# Fitting a nanobody to a DUF86 protein, swap by swap

A glutamate sits in a short loop amid the helices of our target, a DUF86 domain-containing protein from Actinomycetes. Aspartates lie on either side of it, and the nearby helices mix polar side chains with methionines and valines.

The target sequence: MSRTTGEILRESLLHFEMMHRHACGDVADQMVIDAICMRLSAGIEALSRLAPEIRDDLFGEDWPVMWGMRNRIAHGYLLVDAVVVRQTVNVDLPGIEQTIRSALN

The starting nanobody: QWQLVESGGGLVQAGGSLRLSCTASGFTFSRYSMGWYRQTAGNEREWVAFISSGGITAYADSVKGRFTISRDNAKNTVYLQMNSLKPEDTAVYYCATLTLTLGLTPGYWGQGTPVTVSS

Here is the predicted structure of the unmutated complex.
């Protein structure tokens, strides 16, 4: 059974919603940072399963930037501090999340 | 090199309107999402509005229904129409491409355009 575009988009949003829940914790705590980074990575990984033409329509040139972030998490997230995490969660991602929500409606 | 230049800010009374513009150069504008952000002194920058390369829009709750983001790809320009302005909307407004700070890729930001809403 193949996964639909809608199932992939909902999976990604679920990861980002859990990420926001973790961000309510103490973002100076490494366990909180790790949980946020895991959900960020998982949400972007889910989107990588979209058909390429759908992913291009939704994200355009934002996609390489998003995928680069996922790769950064895999290789360097231990250097990430609370300021960088807050900026990513509260400033950088809201538009991407709303793009996903809009595509579901 | 990439450049983003904001304009259209100014002094306006509460209830009034302003239209901000942001002109981009040095990249394939139509392929990138654009956002509007605002910042008051001593506070972190706040996301205001977003428009994807495909025209999907999103708004912060504080501005939804009052602000409209749009783009004109032929002019490499993104706009923010701000209606029913409130003193709380007073800030310096910035446009930017998507910035993912965790990837250490800062977006391009202009110097901003100040907006003052008087009561």
């Amino acid at each position: 059974m193949s996964r639909t575009t809608g199932e992939i988009l909902r999976e990604s949003l679920l990861h980002f919603e859990m990420m926001h829940r973790h961000a309510c914790g103490d973002v100076a705590d490494q366990m909180v940072i790790d949980a946020i980074c895991m959900r960020l990575s998982a949400g972007i990984e889910a989107l990588s399963r979209l058909a390429p033409e759908i992913r291009d329509d939704l994200f355009g040139e934002d996609w390489p930037v998003m995928w680069g972030m996922r790769n950064r998490i895999a290789h360097g997230y231990l250097l990430v501090d609370a300021v960088v995490v807050r900026q990513t969660v509260n400033v950088d991602l809201p538009g991407i999340e709303q793009t996903i929500r809009s595509a579901l409606n | 090199q990439w450049q983003l230049v904001e304009s259209g800010g100014g002094l306006v009374q509460a209830g009034g309107s302003l239209r901000l513009s942001c002109t981009a150069s040095g990249f394939t504008f139509s392929r990138y999402s654009m956002g509007w952000y605002r910042q008051t002194a001593g506070n972190e920058r706040e996301w205001v509005a977003f428009i994807s390369s495909g025209g999907i829009t999103a708004y912060a709750d504080s501005v939804k229904g009052r602000f409209t983001i749009s783009r004109d790809n032929a002019k490499n320009t993104v706009y923010l129409q701000m209606n029913s302005l409130k003193p709380e909307d007073t800030a310096v407004y910035y446009c930017a491409t998507l910035t993912l700070t965790l990837g250490l890729t800062p977006g391009y930001w202009g110097q901003g355009t100040p907006v003052t809403v008087s009561s």

Every structure and binding effect described here comes from calculation, not experiment. Residues are numbered sequentially along each chain, without an antibody numbering scheme.

That glutamate is target E61, and it faces the binder's first variable loop, CDR1. CDR2 lies along the helix carrying target G95, Q98 and S102, while the leucines of CDR3 reach target M66, M69 and I96. Each mutant is compared with the template, meaning the best design so far.

## R31G + S53R

Swapping R31G in CDR1 together with S53R in CDR2 makes predicted binding far weaker. In the template, binder R31 forms salt bridges with target D56 and E61, rests against G60 and E61, and shares a backbone hydrogen bond with E61. Binder S53 only grazes target F59 and G60.

The mutant cannot be placed reliably on the target. Lost charge pairing is a plausible cause, though the two swaps cannot be separated here.

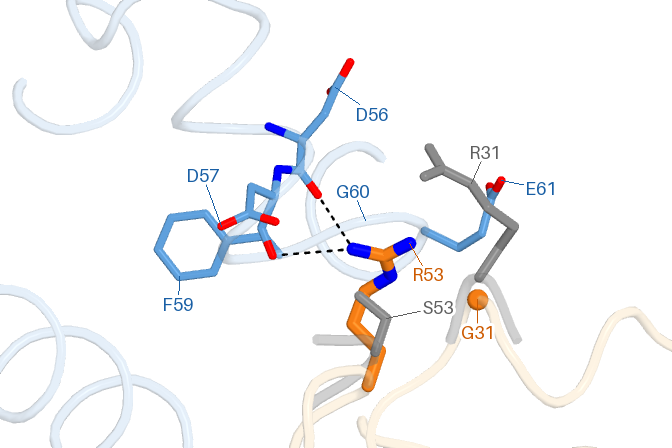
R31G + S53R, with old side chains in gray, new ones in orange, and target D56, D57, F59, G60 and E61 in blue. The close-ups each come from a single predicted structure, whose polar contacts are dashed; a bond that most other predictions lack is treated as absent in the text.

## R31Y + Y32F

The CDR1 mutant R31Y + Y32F scores far below the template. Tyrosine offers bulk at binder position 31 but no positive charge for target D56 and E61. Phenylalanine removes the hydroxyl from binder Y32, which lies against target E61. No dependable model of the complex emerges to show which change matters.

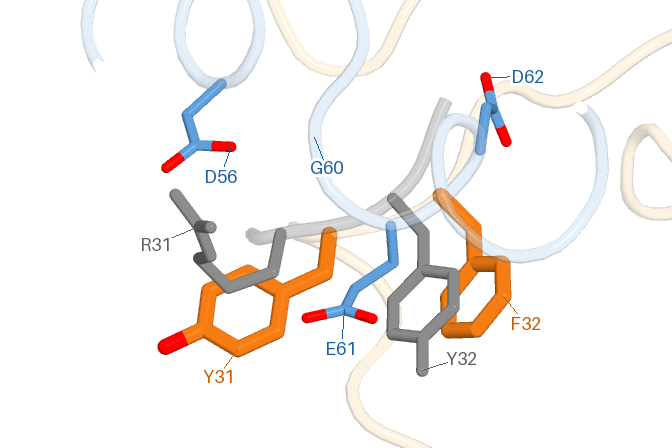
R31Y + Y32F beside target D56, G60, E61 and D62.

## L100W

L100W, in CDR3, scores about level with the template and is not kept. The leucine touches target M66, M69, D92 and L93. Tryptophan retains these and extends to target L40, I44 and V65, but binder L102 loses contact with target I73 and T88. The larger ring's gains may be offset by its neighbor's losses.

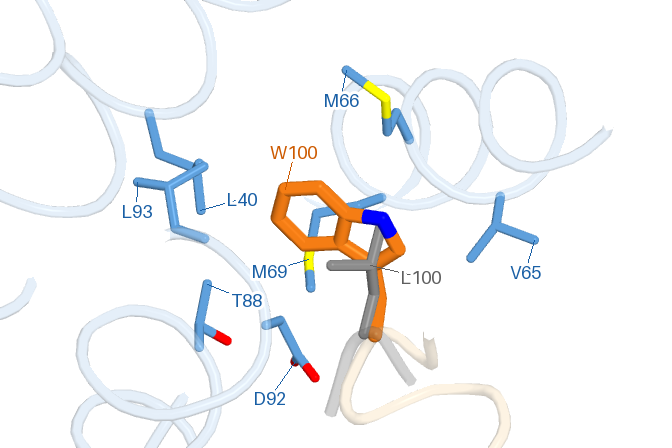
L100W among target L40, V65, M66, M69, D92 and L93.

## F50W + S52Y

The calculation heavily disfavors F50W + S52Y, both in CDR2. Binder F50 normally lies over target G95, where the absence of a side chain leaves room for a ring, and binder S52 just brushes target T99. Enlarging both could crowd this helix, but the mutant's placement is too uncertain to confirm that.

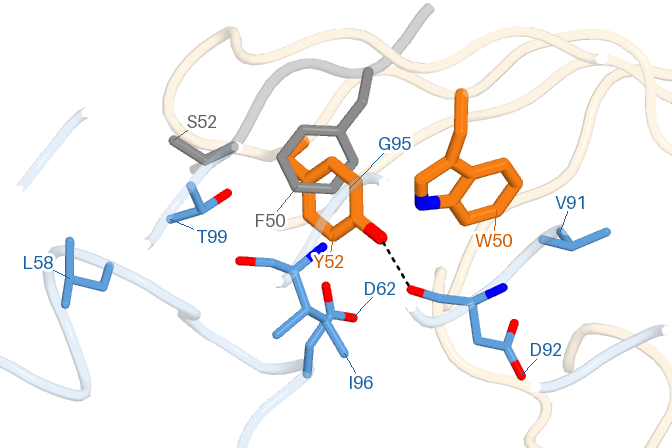
F50W + S52Y near target L58, G95, I96 and T99.

## R31N

With R31N alone, predicted binding is much weaker. Asparagine preserves the backbone hydrogen bond and packing with target E61, but gives up the salt bridges to D56 and E61 and the contact with G60. In CDR3, binder L100 also loses target M66 and D92, and binder L102 loses target I73.

This single swap suggests that the backbone bond is not enough, and that arginine's charge and reach help seat the whole binder.

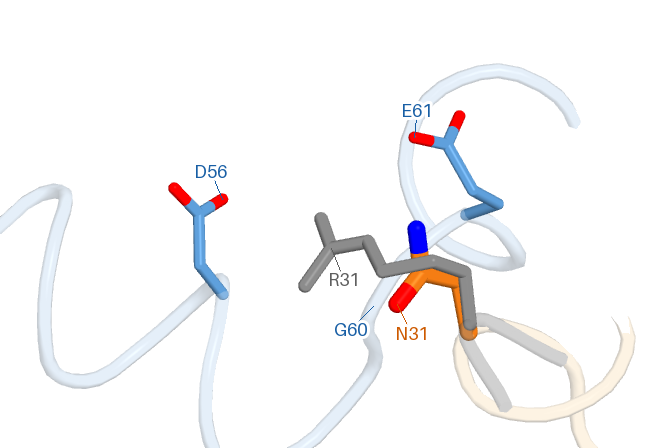
R31N next to target D56, G60 and E61.

## F50V

F50V scores well below the template, by a large margin. Valine still touches target G95. Binder W47 even gains contacts with target G95 and Q98, and binder G54 adds a backbone hydrogen bond to target D57. These contacts do not explain the drop, although a small branched side chain may cover the glycine less fully than a flat ring.

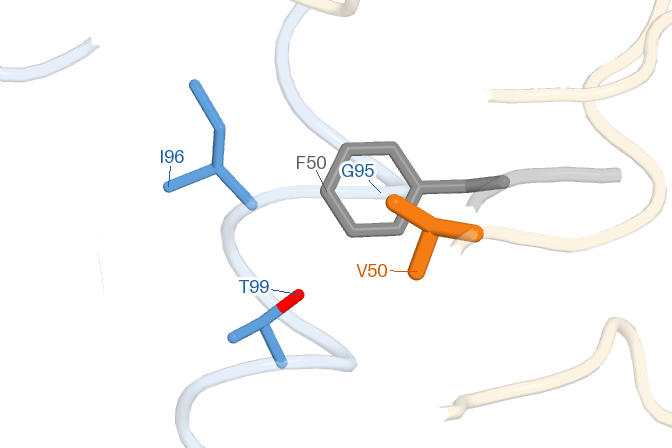
F50V facing target G95, I96 and T99.

## S53Q

S53Q makes predicted binding stronger, and this mutant becomes the template. Where serine hardly reaches target F59 and G60, glutamine forms hydrogen bonds to the backbone of target D56 and D57. Its extra length probably brings a polar group within range of partners that serine cannot use.

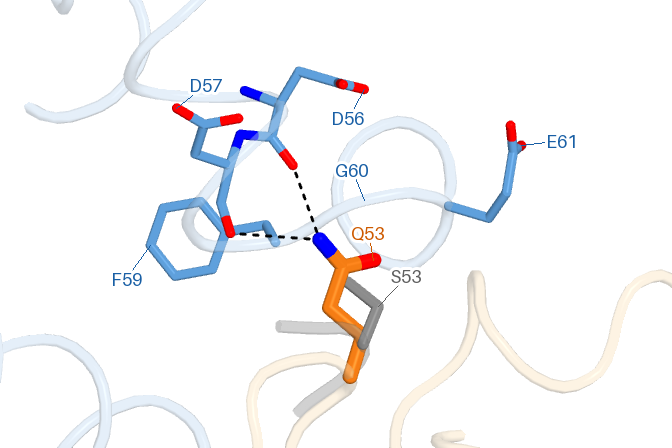
S53Q alongside target D56, D57, F59 and G60.

## S33E

The CDR1 swap S33E is strongly disfavored against the new template. Binder S33 forms a hydrogen bond with target D62. Glutamate would put a longer, negatively charged side chain beside that aspartate, so repulsion and crowding are likely explanations. The calculation finds no trustworthy arrangement for the mutant.

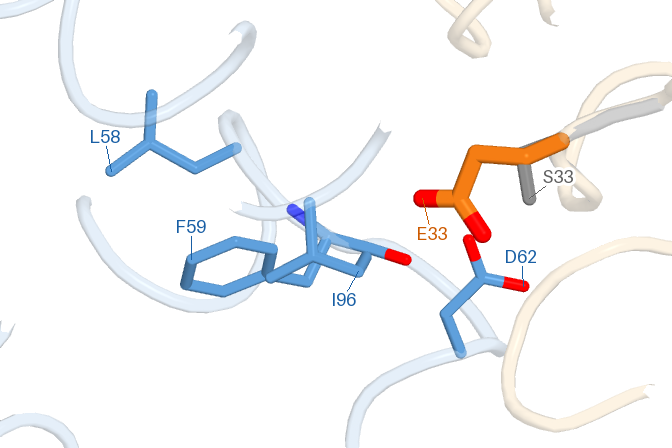
S33E laid onto the earlier design's pose, near target L58, F59, D62 and I96.

## F50T + G103Q

Combining F50T in CDR2 with G103Q in CDR3 gives far weaker predicted binding. Threonine, like valine, stays in contact with target G95. Binder position 103 trades a glancing contact with target V84 for an equally faint one with R72. The result fits a need for the phenylalanine ring, though G103Q may contribute.

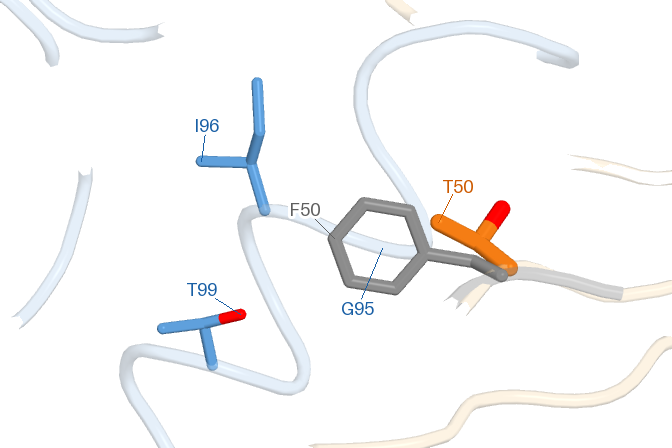
The F50T swap with target G95, I96 and T99.

## Q53V + T101L

Q53V + T101L scores above the template, and both swaps are carried forward. Binder V53 exchanges glutamine's hydrogen bonds for packing against target F59 and G60. In CDR3, binder T101 has no consistent partner, whereas L101 lies against target Q87 and makes a backbone hydrogen bond to target D92.

Added nonpolar contact may outweigh the lost polar bonds, but neither swap can be credited alone.

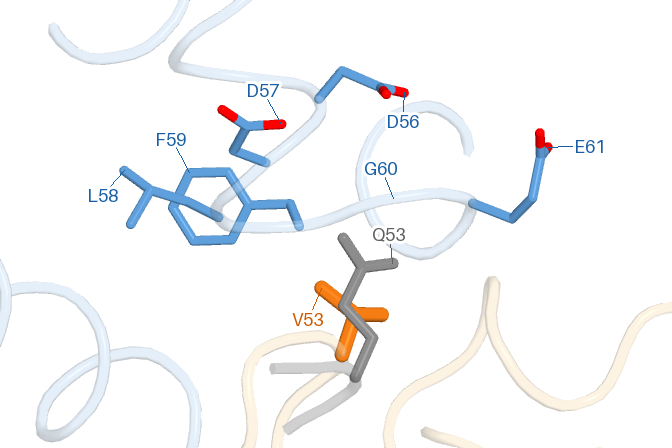
The Q53V swap near target D56, D57, F59 and G60.

## R31N + G103Y

The mutant R31N + G103Y falls far below the updated template. Binder N31 again keeps the backbone bond to target E61 without the salt bridges. In this template, binder G103 makes a backbone hydrogen bond to target R72; tyrosine loses it and only skims target V84. Binder L102 also parts from target M69.

Given its earlier effect alone, R31N could account for the drop, leaving the cost of G103Y uncertain.

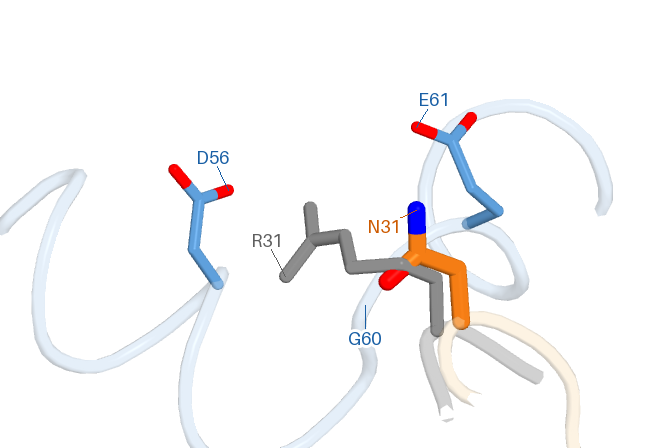
The R31N swap beside target D56, G60 and E61.

## A58N

Predicted binding becomes far weaker with the CDR2 swap A58N. Asparagine keeps alanine's contact with target Q98 and adds a hydrogen bond to the backbone of target P94, while binder V53 loses target F59. Perhaps the larger side chain shifts CDR2, or the new bond fails to repay the cost of stripping water from an amide.

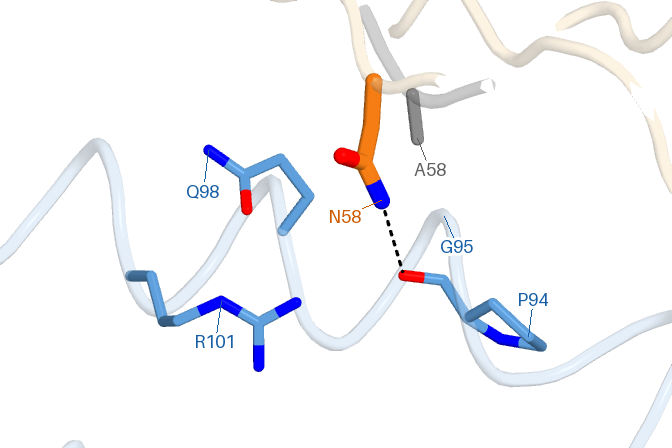
A58N near target P94, G95, Q98 and R101.

## R31N + V53S

R31N + V53S is heavily disfavored by the calculation. It removes both the arginine that pairs with target D56 and E61 and the valine that covers target F59 and G60. The mutant has no reliable docked position, plausibly because both swaps loosen the hold on the same stretch of target.

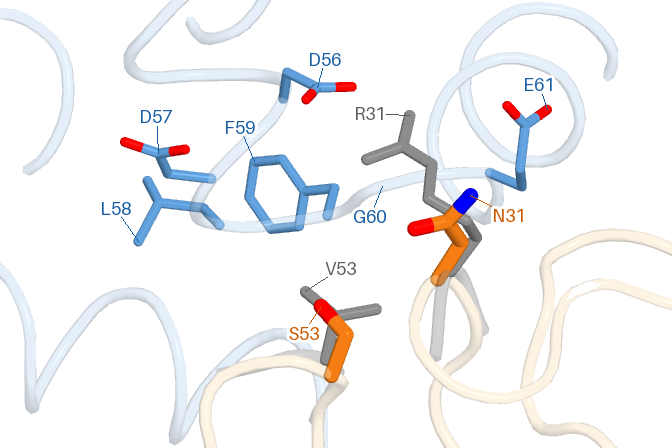
R31N + V53S laid onto the earlier design's pose, with target D56 through E61.

## L98Y + L104P

The CDR3 pair L98Y + L104P scores below the template. Binder L98 sits against target D62, D92 and I96, and tyrosine keeps those contacts while adding V65 and M66. Proline loses binder L104's faint touch on target R72, and binder L102 loses target M69.

Proline may restrict the loop's shape, or tyrosine may fit less comfortably than leucine. This mutant cannot distinguish the two.

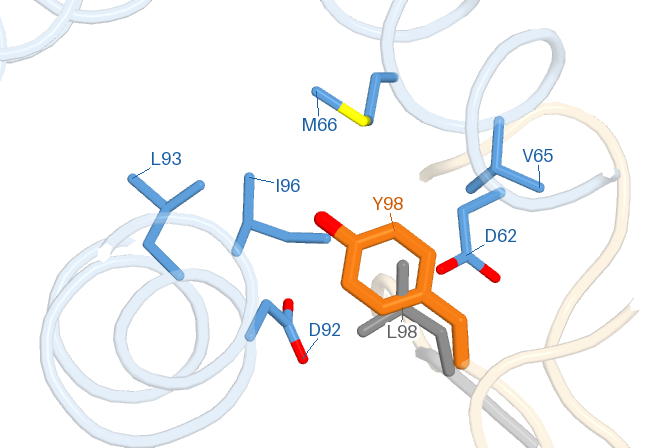
The L98Y swap among target D62, V65, M66, D92 and I96.

## L100Y + L102R

The calculation favors L100Y + L102R, which becomes the template. Binder L100 touches target V65, M66 and D92, whereas Y100 lies against target Q87, T88 and V91 and makes a backbone hydrogen bond to D92. Binder position 102 leaves target M69, V80 and V84 for V65.

Their neighbors adjust too. Binder T99 gains a backbone hydrogen bond to target D92, and binder L101 gains one to target R72 along with packing against T88. The benefit seems to come from CDR3 settling differently, and cannot be assigned to either swap. The new arginine shows no salt bridge.

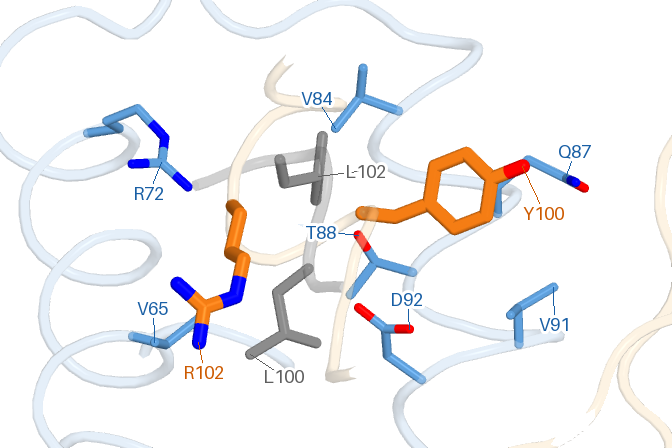
L100Y + L102R with target V65, R72, Q87, T88, V91 and D92.

## L98G

L98G leaves predicted binding far weaker. Glycine keeps none of leucine's steady contacts with target D62, D92 and I96. Binder T99 and Y100 both lose their backbone hydrogen bonds to target D92, and Y100 comes away from target V91, although binder L101 picks up target V65. The leucine probably braces the loop as well as filling space, and flexible glycine would do neither.

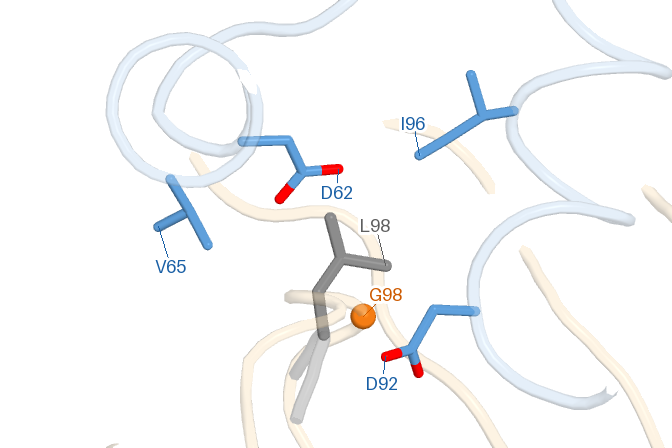
L98G near target D62, V65, D92 and I96.

## The resulting design: S53V + L100Y + T101L + L102R

The best design overall is the template established by L100Y + L102R, which also carries V53 and L101. It scores far above the starting nanobody, and its interface is predicted with confidence.

Its sequence: QWQLVESGGGLVQAGGSLRLSCTASGFTFSRYSMGWYRQTAGNEREWVAFISVGGITAYADSVKGRFTISRDNAKNTVYLQMNSLKPEDTAVYYCATLTYLRGLTPGYWGQGTPVTVSS

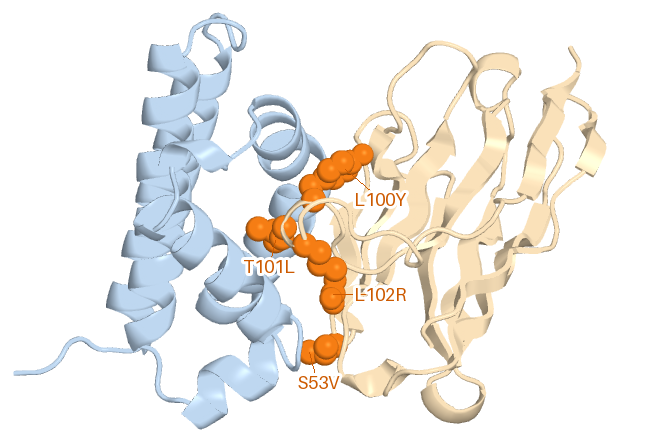
The whole final complex, with the target in pale blue, the binder in pale orange, and side chains that differ from the start as orange spheres.

## What this target wants from a binder

Around the acidic loop, the predictions favor arginine at binder position 31, paired with target D56 and E61, and a small hydrogen-bonding serine at binder position 33, facing target D62. Binder position 53 benefits from a side chain that engages the target: glutamine to bond with its backbone or, alongside binder L101, valine to cover target F59 and G60.

Along the neighboring helix, they favor phenylalanine at binder position 50 over target G95, and a small alanine at binder position 58 beside target Q98. The binder's framework adds contacts that no mutant tests: Y37 and W47 touch target V91, and E44 forms a salt bridge with target R86.

In CDR3, the favored combination is leucine at positions 98 and 101, tyrosine at 100 and arginine at 102, with the loop making backbone hydrogen bonds to target D92 and R72.

The predictions argue against removing the binder's positive charge at 31, placing an acid at 33, shrinking 50, putting asparagine at 58 or stripping the side chain from 98. Extra contacts alone are a poor guide, since L100W, F50V and A58N each add some without strengthening predicted binding.